The binder covered a largely helical, arginine-rich surface of an LTXXQ motif family protein from Nitrobacteraceae. Exposed aromatic side chains interrupted the charged ones, and the target's hydrophobic N-terminal stretch ran alongside.

Target sequence: MRKTPILLTTAVLLIGTALTGSAGARDRSDRPELTASQMTDQAAARAAQLKADLRLTPEQDKNWPAFEAAVVETWKNQAEQRLAWRNAHAKQPDNVDLIDGMRKEADEQIDRSNAQKKLADAAQPLYNSLDDPQKRRFAAALYRRD

Starting binder, a 75-residue minibinder with four helices: SRRKYAKLKKKLDPYELFTFQKLFDQFLNALSESGDDDDADEFLFYQFIWNLQFYYDDDEIDAMLEFVEYYLESQ

Modelled complex:
């Protein structure tokens, strides 16, 4: 992978010009809205699939309940934040203050970072107990990488 | 990459597209500063995916990663 400052500038310009020209309507009704209960159910199902894929030994399984609680909450909170974010910009206020925008962006970055640390802390005992093939499957599930 | 970007543009409204552009630019900047370390680049890519998961559904992220991987291969 090559990394140059010139290529980064070019990528930003290409994406930026597409943004200015992309006033086309997007129909939000083509994306189903989940309830809080459905978000929890989906997160729990995703966690159950991960557990099945890991094929934990009885000793490793002792670490699963604490991780499961944390990852289900993480995935549920991500889904809730996606819905809240989509609803907020659909009700777009007139003229957003620049400084308020800076604060909101900073708050979002802080929230994502805190969530990541919280999940990492809960995952550590389970992860430490996994062998290398299991660790690869674990990473793939968290980041959707096969 | 024009087809992959057009596919992405059809999935996203202007706010969603702008947010993706911002996160992608942050990722590209981090890559440019990391040097030629494949392990570090992989962690930066995981961090990028982590950030996307707060805004986008799985099918949106799939389309974004198709575009991103094609873009990076073309550099």
């Amino acid at each position: 992978m090559r990394k140059t400052p010139i290529l980064l500038t070019t990528a930003v310009l290409l994406i930026g010009t597409a943004l200015t020209g992309s006033a086309g309507a997007r129909d939000r009704s083509d994306r189903p809205e989940l309830t809080a209960s459905q978000m929890t159910d989906q997160a729990a199902a995703r966690a159950a699939q991960l557990k099945a894929d890991l094929r934990l030994t009885p000793e490793q399984d002792k670490n699963w309940p604490a991780f499961e609680a944390a990852v289900v909450e993480t995935w549920k909170n991500q889904a809730e934040q996606r819905l809240a974010w989509r609803n907020a910009h659909a009700k777009q206020p007139d003229n957003v203050d620049l400084i308020d925008g800076m604060r909101k962006e900073a708050d979002e970055q802080i929230d994502r970072s805190n969530a990541q640390k919280k999940l990492a802390d809960a995952a550590q005992p389970l992860y430490n107990s996994l062998d290398d093939p299991q660790k690869r499957r674990f990473a793939a599930a968290l980041y959707r990488r096969d | 990459s024009r087809r992959k970007y057009a596919k992405l543009k059809k999935k996203l409204d202007p706010y969603e597209l702008f947010t993706f552009q911002k996160l992608f630019d942050q990722f590209l900047n981090a890559l440019s500063e990391s040097g030629d370390d494949d392990d570090a680049d992989e962690f930066l890519f995981y961090q990028f995916i982590w950030n996307l998961q707060f805004y986008y559904d799985d099918d949106e992220i799939d389309a974004m990663l198709e575009f991103v991987e094609y873009y990076l291969e073309s550099q």

The structures were predictions, and every verdict on binding was computed from them rather than measured. Each mutant was built on, and compared with, the best design so far, called the incumbent. All mutations were in the binder.

## Mutant 1: L28W, E60P

L28, in helix 2, had no consistent partner, while E60, in helix 4, formed salt bridges to target R26 and R31. When L28W and E60P were examined, predicted binding was greatly diminished. The mutant could not be placed reliably on the target. Proline lacks a backbone amide hydrogen and may have disturbed helix 4, though the bulky tryptophan could also have contributed. The starting design remained the incumbent.

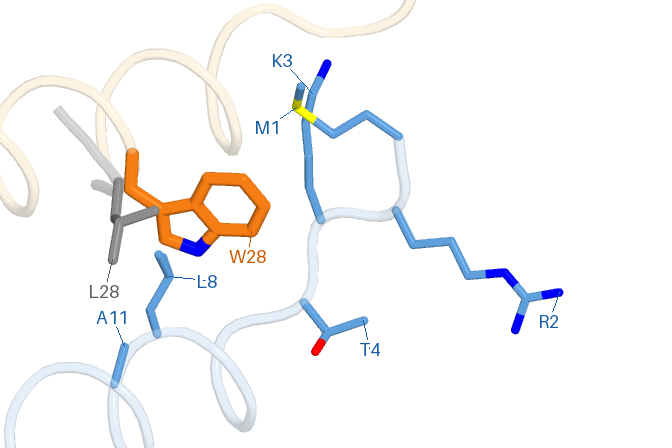
L28W near target M1, K3, L8 and A11, with the mutant laid onto the earlier pose (old side chain gray, new one orange, target residues blue). These views use one predicted model apiece and draw its polar contacts as dashes; some don't hold up in repeat predictions, and the text doesn't count them.

## Mutant 2: E16M, W50F

E16, in helix 2, paired with target R26, R28 and R31 and lay against W85 and H89. W50, in helix 3, nestled among target T74, A115, Q116 and L119 and hydrogen-bonded to the R112 backbone. The thing to know about E16M with W50F was that it weakened the predicted interaction. The binder shifted, M16 kept only W85, and F50 lost L119 and the hydrogen bond. Removing an acid from an arginine cluster was a plausible cause, although neither mutation was isolated. Both were dropped.

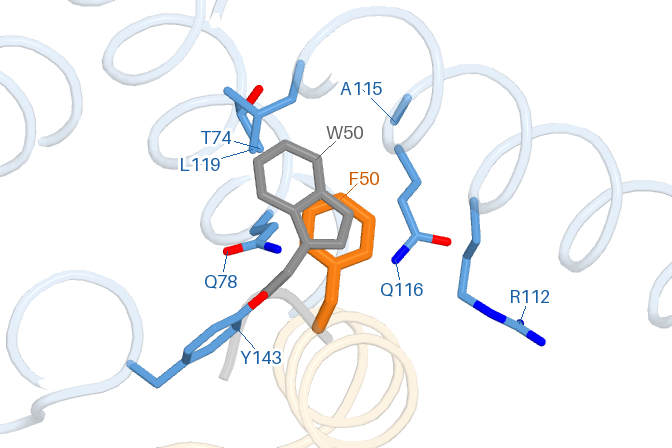
W50F among target T74, R112, A115, Q116 and L119.

## Mutant 3: N29Q, F45Y

N29, in helix 2, grazed target L8, and F45, in helix 3, rested on target R145. Within the binder, N29Q and F45Y did not appreciably alter predicted affinity. Q29 found no lasting partner, Y45 only brushed R145, and binder D13 gained a salt bridge to target R28. Both positions seemed peripheral, and the incumbent stood.

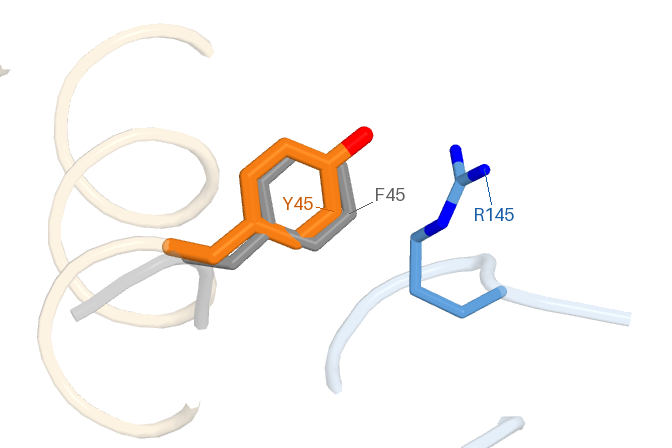
F45Y beside target R145.

## Mutant 4: K11Q, E60Y

K11, in helix 1, made a backbone hydrogen bond with target R26, one of E60's salt-bridge partners. With K11Q and E60Y, modelled binding was essentially unaffected. The pose moved, Q11 made no regular contact, Y60 skimmed target R31, and binder Y56 left target W85. The salt bridges of E60 thus looked dispensable, suggesting that lost charge alone had not sunk mutant 1. Neither mutation was kept.

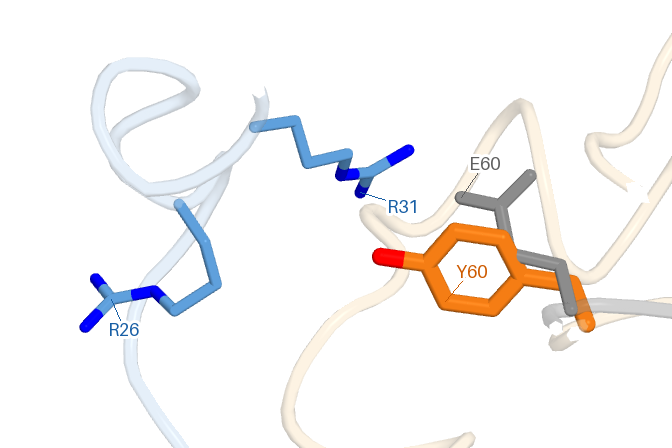
E60Y near target R26 and R31.

## Mutant 5: E60Y, L72Y

E60Y again replaced the acid facing target R26 and R31, while L72, late in helix 4, had leaned on target M1. This pair weakened the predicted interaction. Y60 behaved as before, Y72 settled against target I6, and binder Y56 again lost W85. Comparison with mutant 4 cast suspicion on L72Y, though the contacts offered no clear reason. The incumbent was retained.

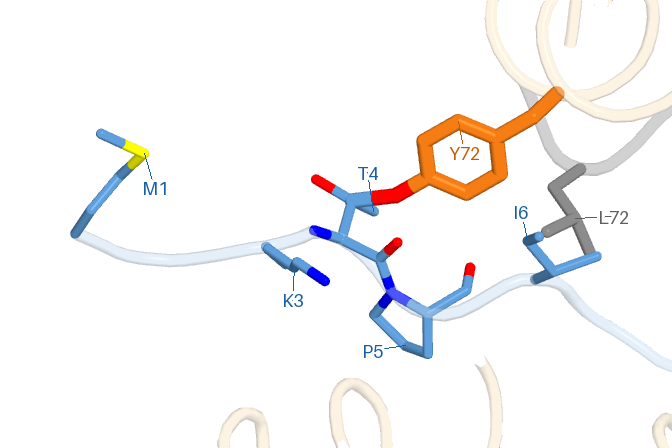
L72Y near target M1, K3 and I6.

## Mutant 6: L17N, N29I

In helix 2, L17 and N29 lightly touched target A18 and L8, respectively. L17N and N29I left computed affinity about the same. Neither new side chain held a contact, and binder D13 and Y56 let go of target H89 and W85. Positions 17 and 29 probably contributed little, and the mutations were not adopted.

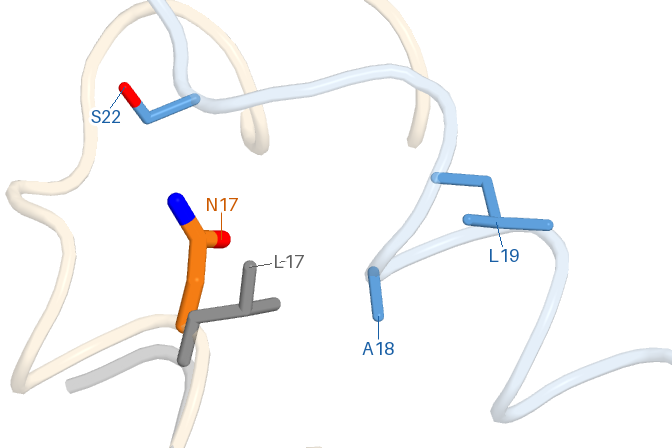
L17N near target A18, L19 and S22.

## Mutant 7: F54Q, D62Q

F54, in helix 3, sat among target Q78, Q81, R112 and A115, while D62, in helix 4, had no stable partner. With F54Q and D62Q, predicted binding was diminished. Of the old partners Q54 kept only R112, and the binder shifted, gaining contacts at the target's N-terminal end, including Q62 with I15. A flexible amide probably could not replace a flat ring against these mostly long side chains. The mutant was discarded.

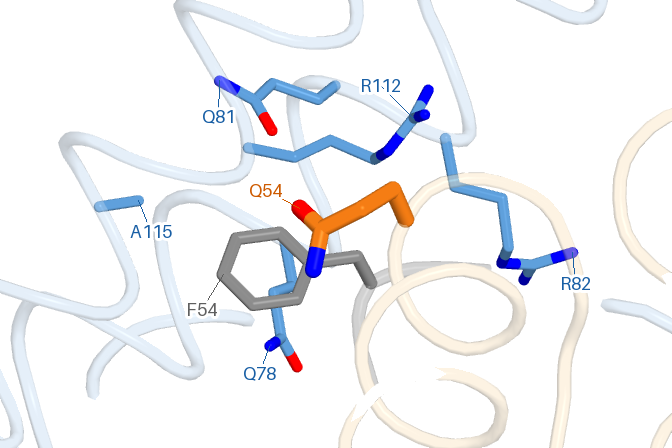
F54Q among target Q78, Q81, R112 and A115.

## Mutant 8: Y55E, E60P

Y55, at the end of helix 3, lay against target W85 and R112 and hydrogen-bonded to E108 and R112. E60 still paired with target R26 and R31. Y55E with E60P severely weakened the predicted interaction, and no dependable pose emerged. Glutamate removed a ring and may have been repelled by E108, but the proline shared with mutant 1 could have been enough by itself. The incumbent stayed.

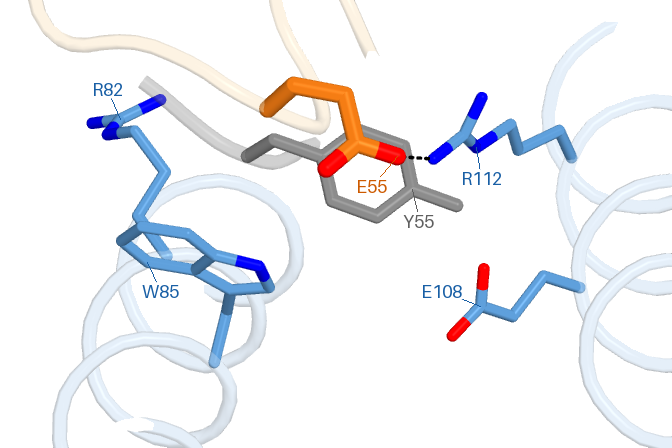
Y55E near target W85, E108 and R112.

## Mutant 9: Y5H, K9L

Y5 and K9, both in helix 1, made no sustained contact with the target. Y5H and K9L together increased predicted affinity. Neither new residue engaged the target, though binder D59 gained a salt bridge to target R31 and binder E16 lost H89. The contacts did not explain the gain, which may have come indirectly from a steadier helix or less positive charge. This mutant became the incumbent.

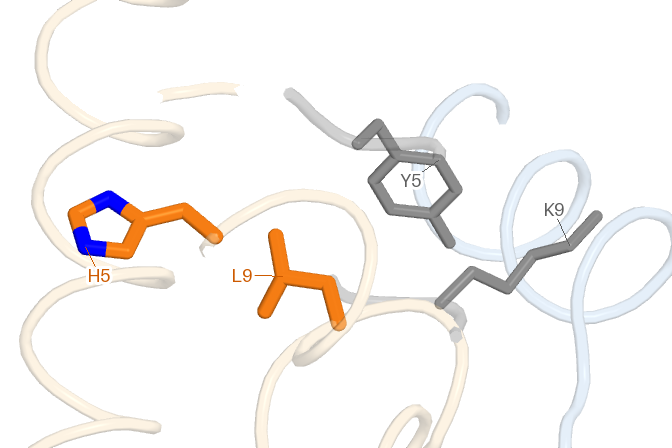
Y5H and K9L, with the old binder laid onto the new pose and no target residue close enough to draw.

## Mutant 10: D13G, Q53G

D13, in the first loop, hydrogen-bonded to target H89. Q53, in helix 3, bonded to the backbone of target L142 and, through its own backbone, to R82. With D13G and Q53G, expected binding was sharply diminished. The H89 and L142 bonds vanished, the R82 bond survived, and binder L31 and D41 picked up target K3. Each bond was also lost in a neutral mutant at some point, so the flexibility of glycine, especially within a helix, seemed the likelier cause. Both mutations were dropped.

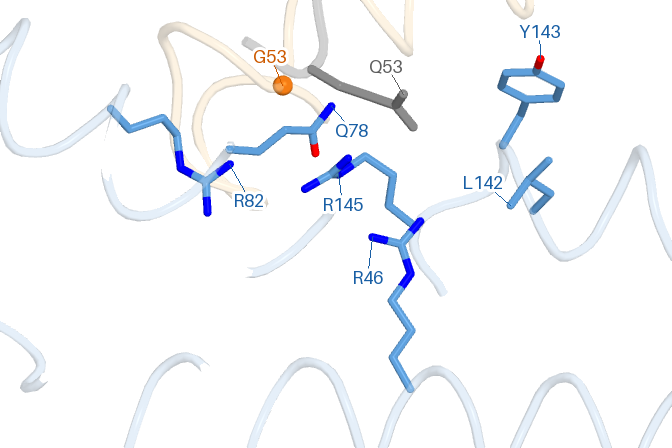
Q53G near target Q78, R82, L142 and Y143.

## Mutant 11: Y56Q, Q75V

Y56, in the loop after helix 3, rested on target W85, and the terminal Q75 had no regular partner. Y56Q with Q75V greatly weakened the modelled interaction. Q56 merely grazed target R82, V75 brushed target L7, and binder E16 also lost W85. Since mutants 4 and 6 had tolerated losing the Y56 contact, the ring may have mattered more for shaping the loop. The incumbent held.

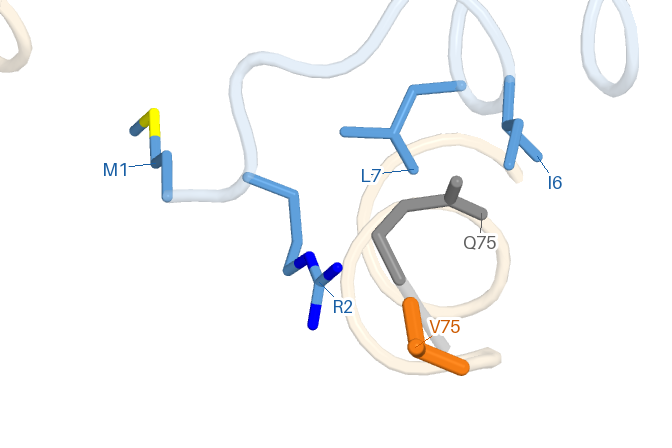
Q75V near target M1, R2, I6 and L7.

## Mutant 12: D13E, F54Y

In the incumbent, D13 bonded to target H89, and F54 sat against target Q78, Q81 and R112. D13E and F54Y together increased predicted affinity. E13 lay along target R26 and R28, Y54 kept the ring's partners, and binder E16 gained a salt bridge to R31, although binder W50 and N51 lost their hydrogen bonds to R112. The longer acid may have reached the arginines better, and a hydroxyl may have suited the polar surroundings of position 54, but the credit could not be divided. Both joined Y5H and K9L in the new incumbent.

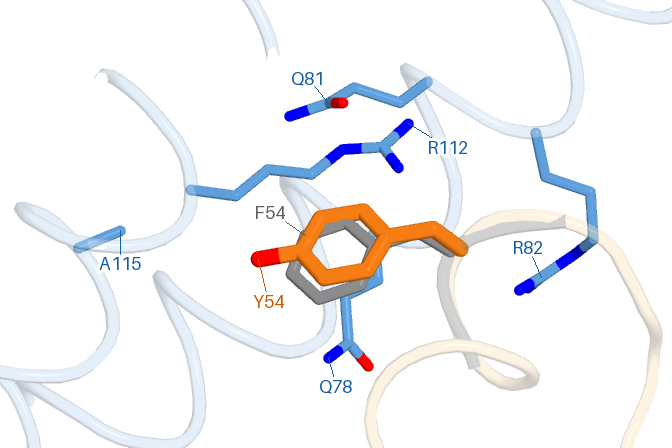
F54Y among target Q78, Q81, R82 and R112.

## Mutant 13: F45R, W50F

F45 now only skimmed target R144, while W50 contacted target T74, Q116, L119 and Y143. With F45R and W50F, predicted binding was largely unaffected. R45 hydrogen-bonded to the backbone of target Y143 and R144, and F50 touched T74, A115 and Q116. Binder Q53 traded L142 for Q78. The smaller ring was either tolerated or offset by the new bonds, which tentatively pointed to E16M as the problem in mutant 2. The incumbent was unchanged.

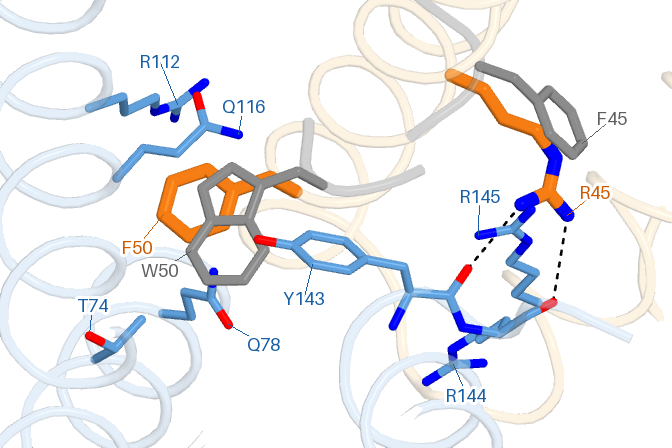
W50F and F45R near target T74, Q116, Y143 and R144.

## Mutant 14: Q21I, Y56V

Q21, in helix 2, lay against target I15. Y56 touched target W85 and made a backbone hydrogen bond with R82. Q21I with Y56V weakened the predicted interaction by a wide margin. The binder moved, I21 lost I15, V56 hardly reached R82, and binder E16 and T19 came off W85. As in mutant 11, removing the ring at 56 may have loosened the whole W85 patch, though Q21I could have shared the blame. Neither was kept.

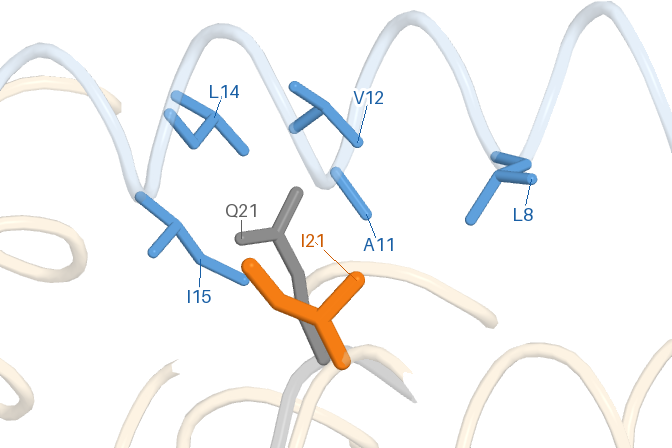
Q21I near target A11, V12, L14 and I15.

## Mutant 15: D25Q, D59E

D25, in helix 2, brushed target A11, and D59, in helix 4, no longer had a consistent partner. D25Q and D59E did not noticeably alter expected affinity. Q25 reached target V12 and E59 stayed free, so both probably lay at the margins. The incumbent remained.

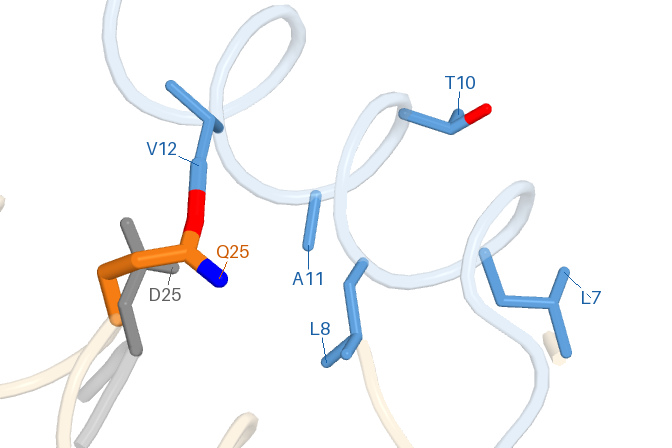
D25Q near target L8, A11 and V12.

## Mutant 16: K11Y, E16D

K11 now lay along target R26 and paired with D30, while E16 paired with target R31 and touched W85. With K11Y and E16D, predicted binding was strongly diminished. Y11 held no contact, D16 only grazed R28 and W85, and binder T19 and Y56 lost W85. Aspartate was probably too short to serve both R31 and W85. K11Q had been tolerated earlier, but a cost from K11Y could not be excluded. The mutant was set aside.

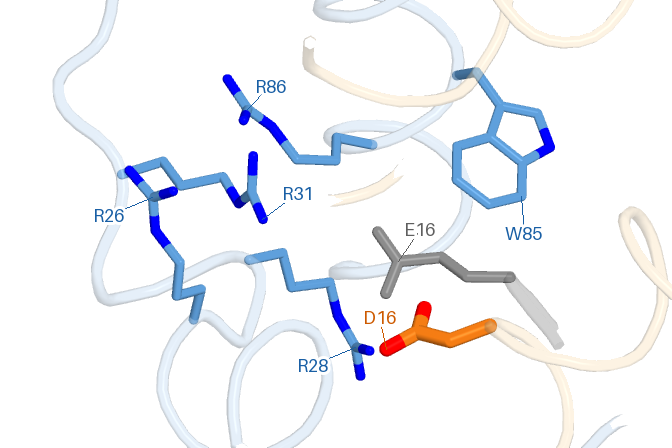
E16D near target R28, R31 and W85.

## What this target wanted

The best design was mutant 12, carrying Y5H, K9L, D13E and F54Y. It had a confidently modelled interface and was predicted to bind far better than the start.

Final sequence: SRRKHAKLLKKLEPYELFTFQKLFDQFLNALSESGDDDDADEFLFYQFIWNLQYYYDDDEIDAMLEFVEYYLESQ

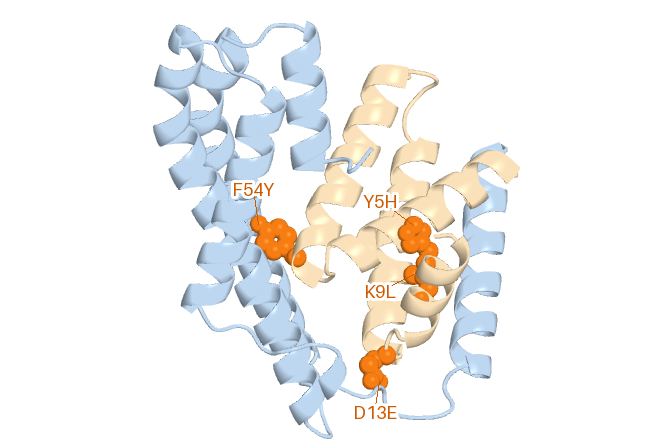
The final complex, with the target pale blue, the binder pale orange and side chains that differ from the start as orange spheres.

Because mutations came in pairs, each positional preference was an inference. The predictions favored aromatic rings at binder position 54, against target Q78, Q81 and R112, and at 55 and 56, around target W85, which binder Y15, E16 and T19 also covered. Position 50 held a ring against target T74 and Q116 throughout, with phenylalanine tolerated alongside F45R. Toward the target's arginines, the predictions favored glutamate at 16 and possibly at 13. Binder D57, D58 and E60 added salt bridges, though that of E60 appeared replaceable.

Binder positions 17, 25, 29, 45 and 59 accepted the substitutions tried, and helix 1 could matter even at positions away from the target. The predictions argued against proline at 60, the glycine pair at 13 and 53, non-aromatic residues at 54 to 56, a shorter or uncharged side chain at 16 and, less firmly, tyrosine at 72.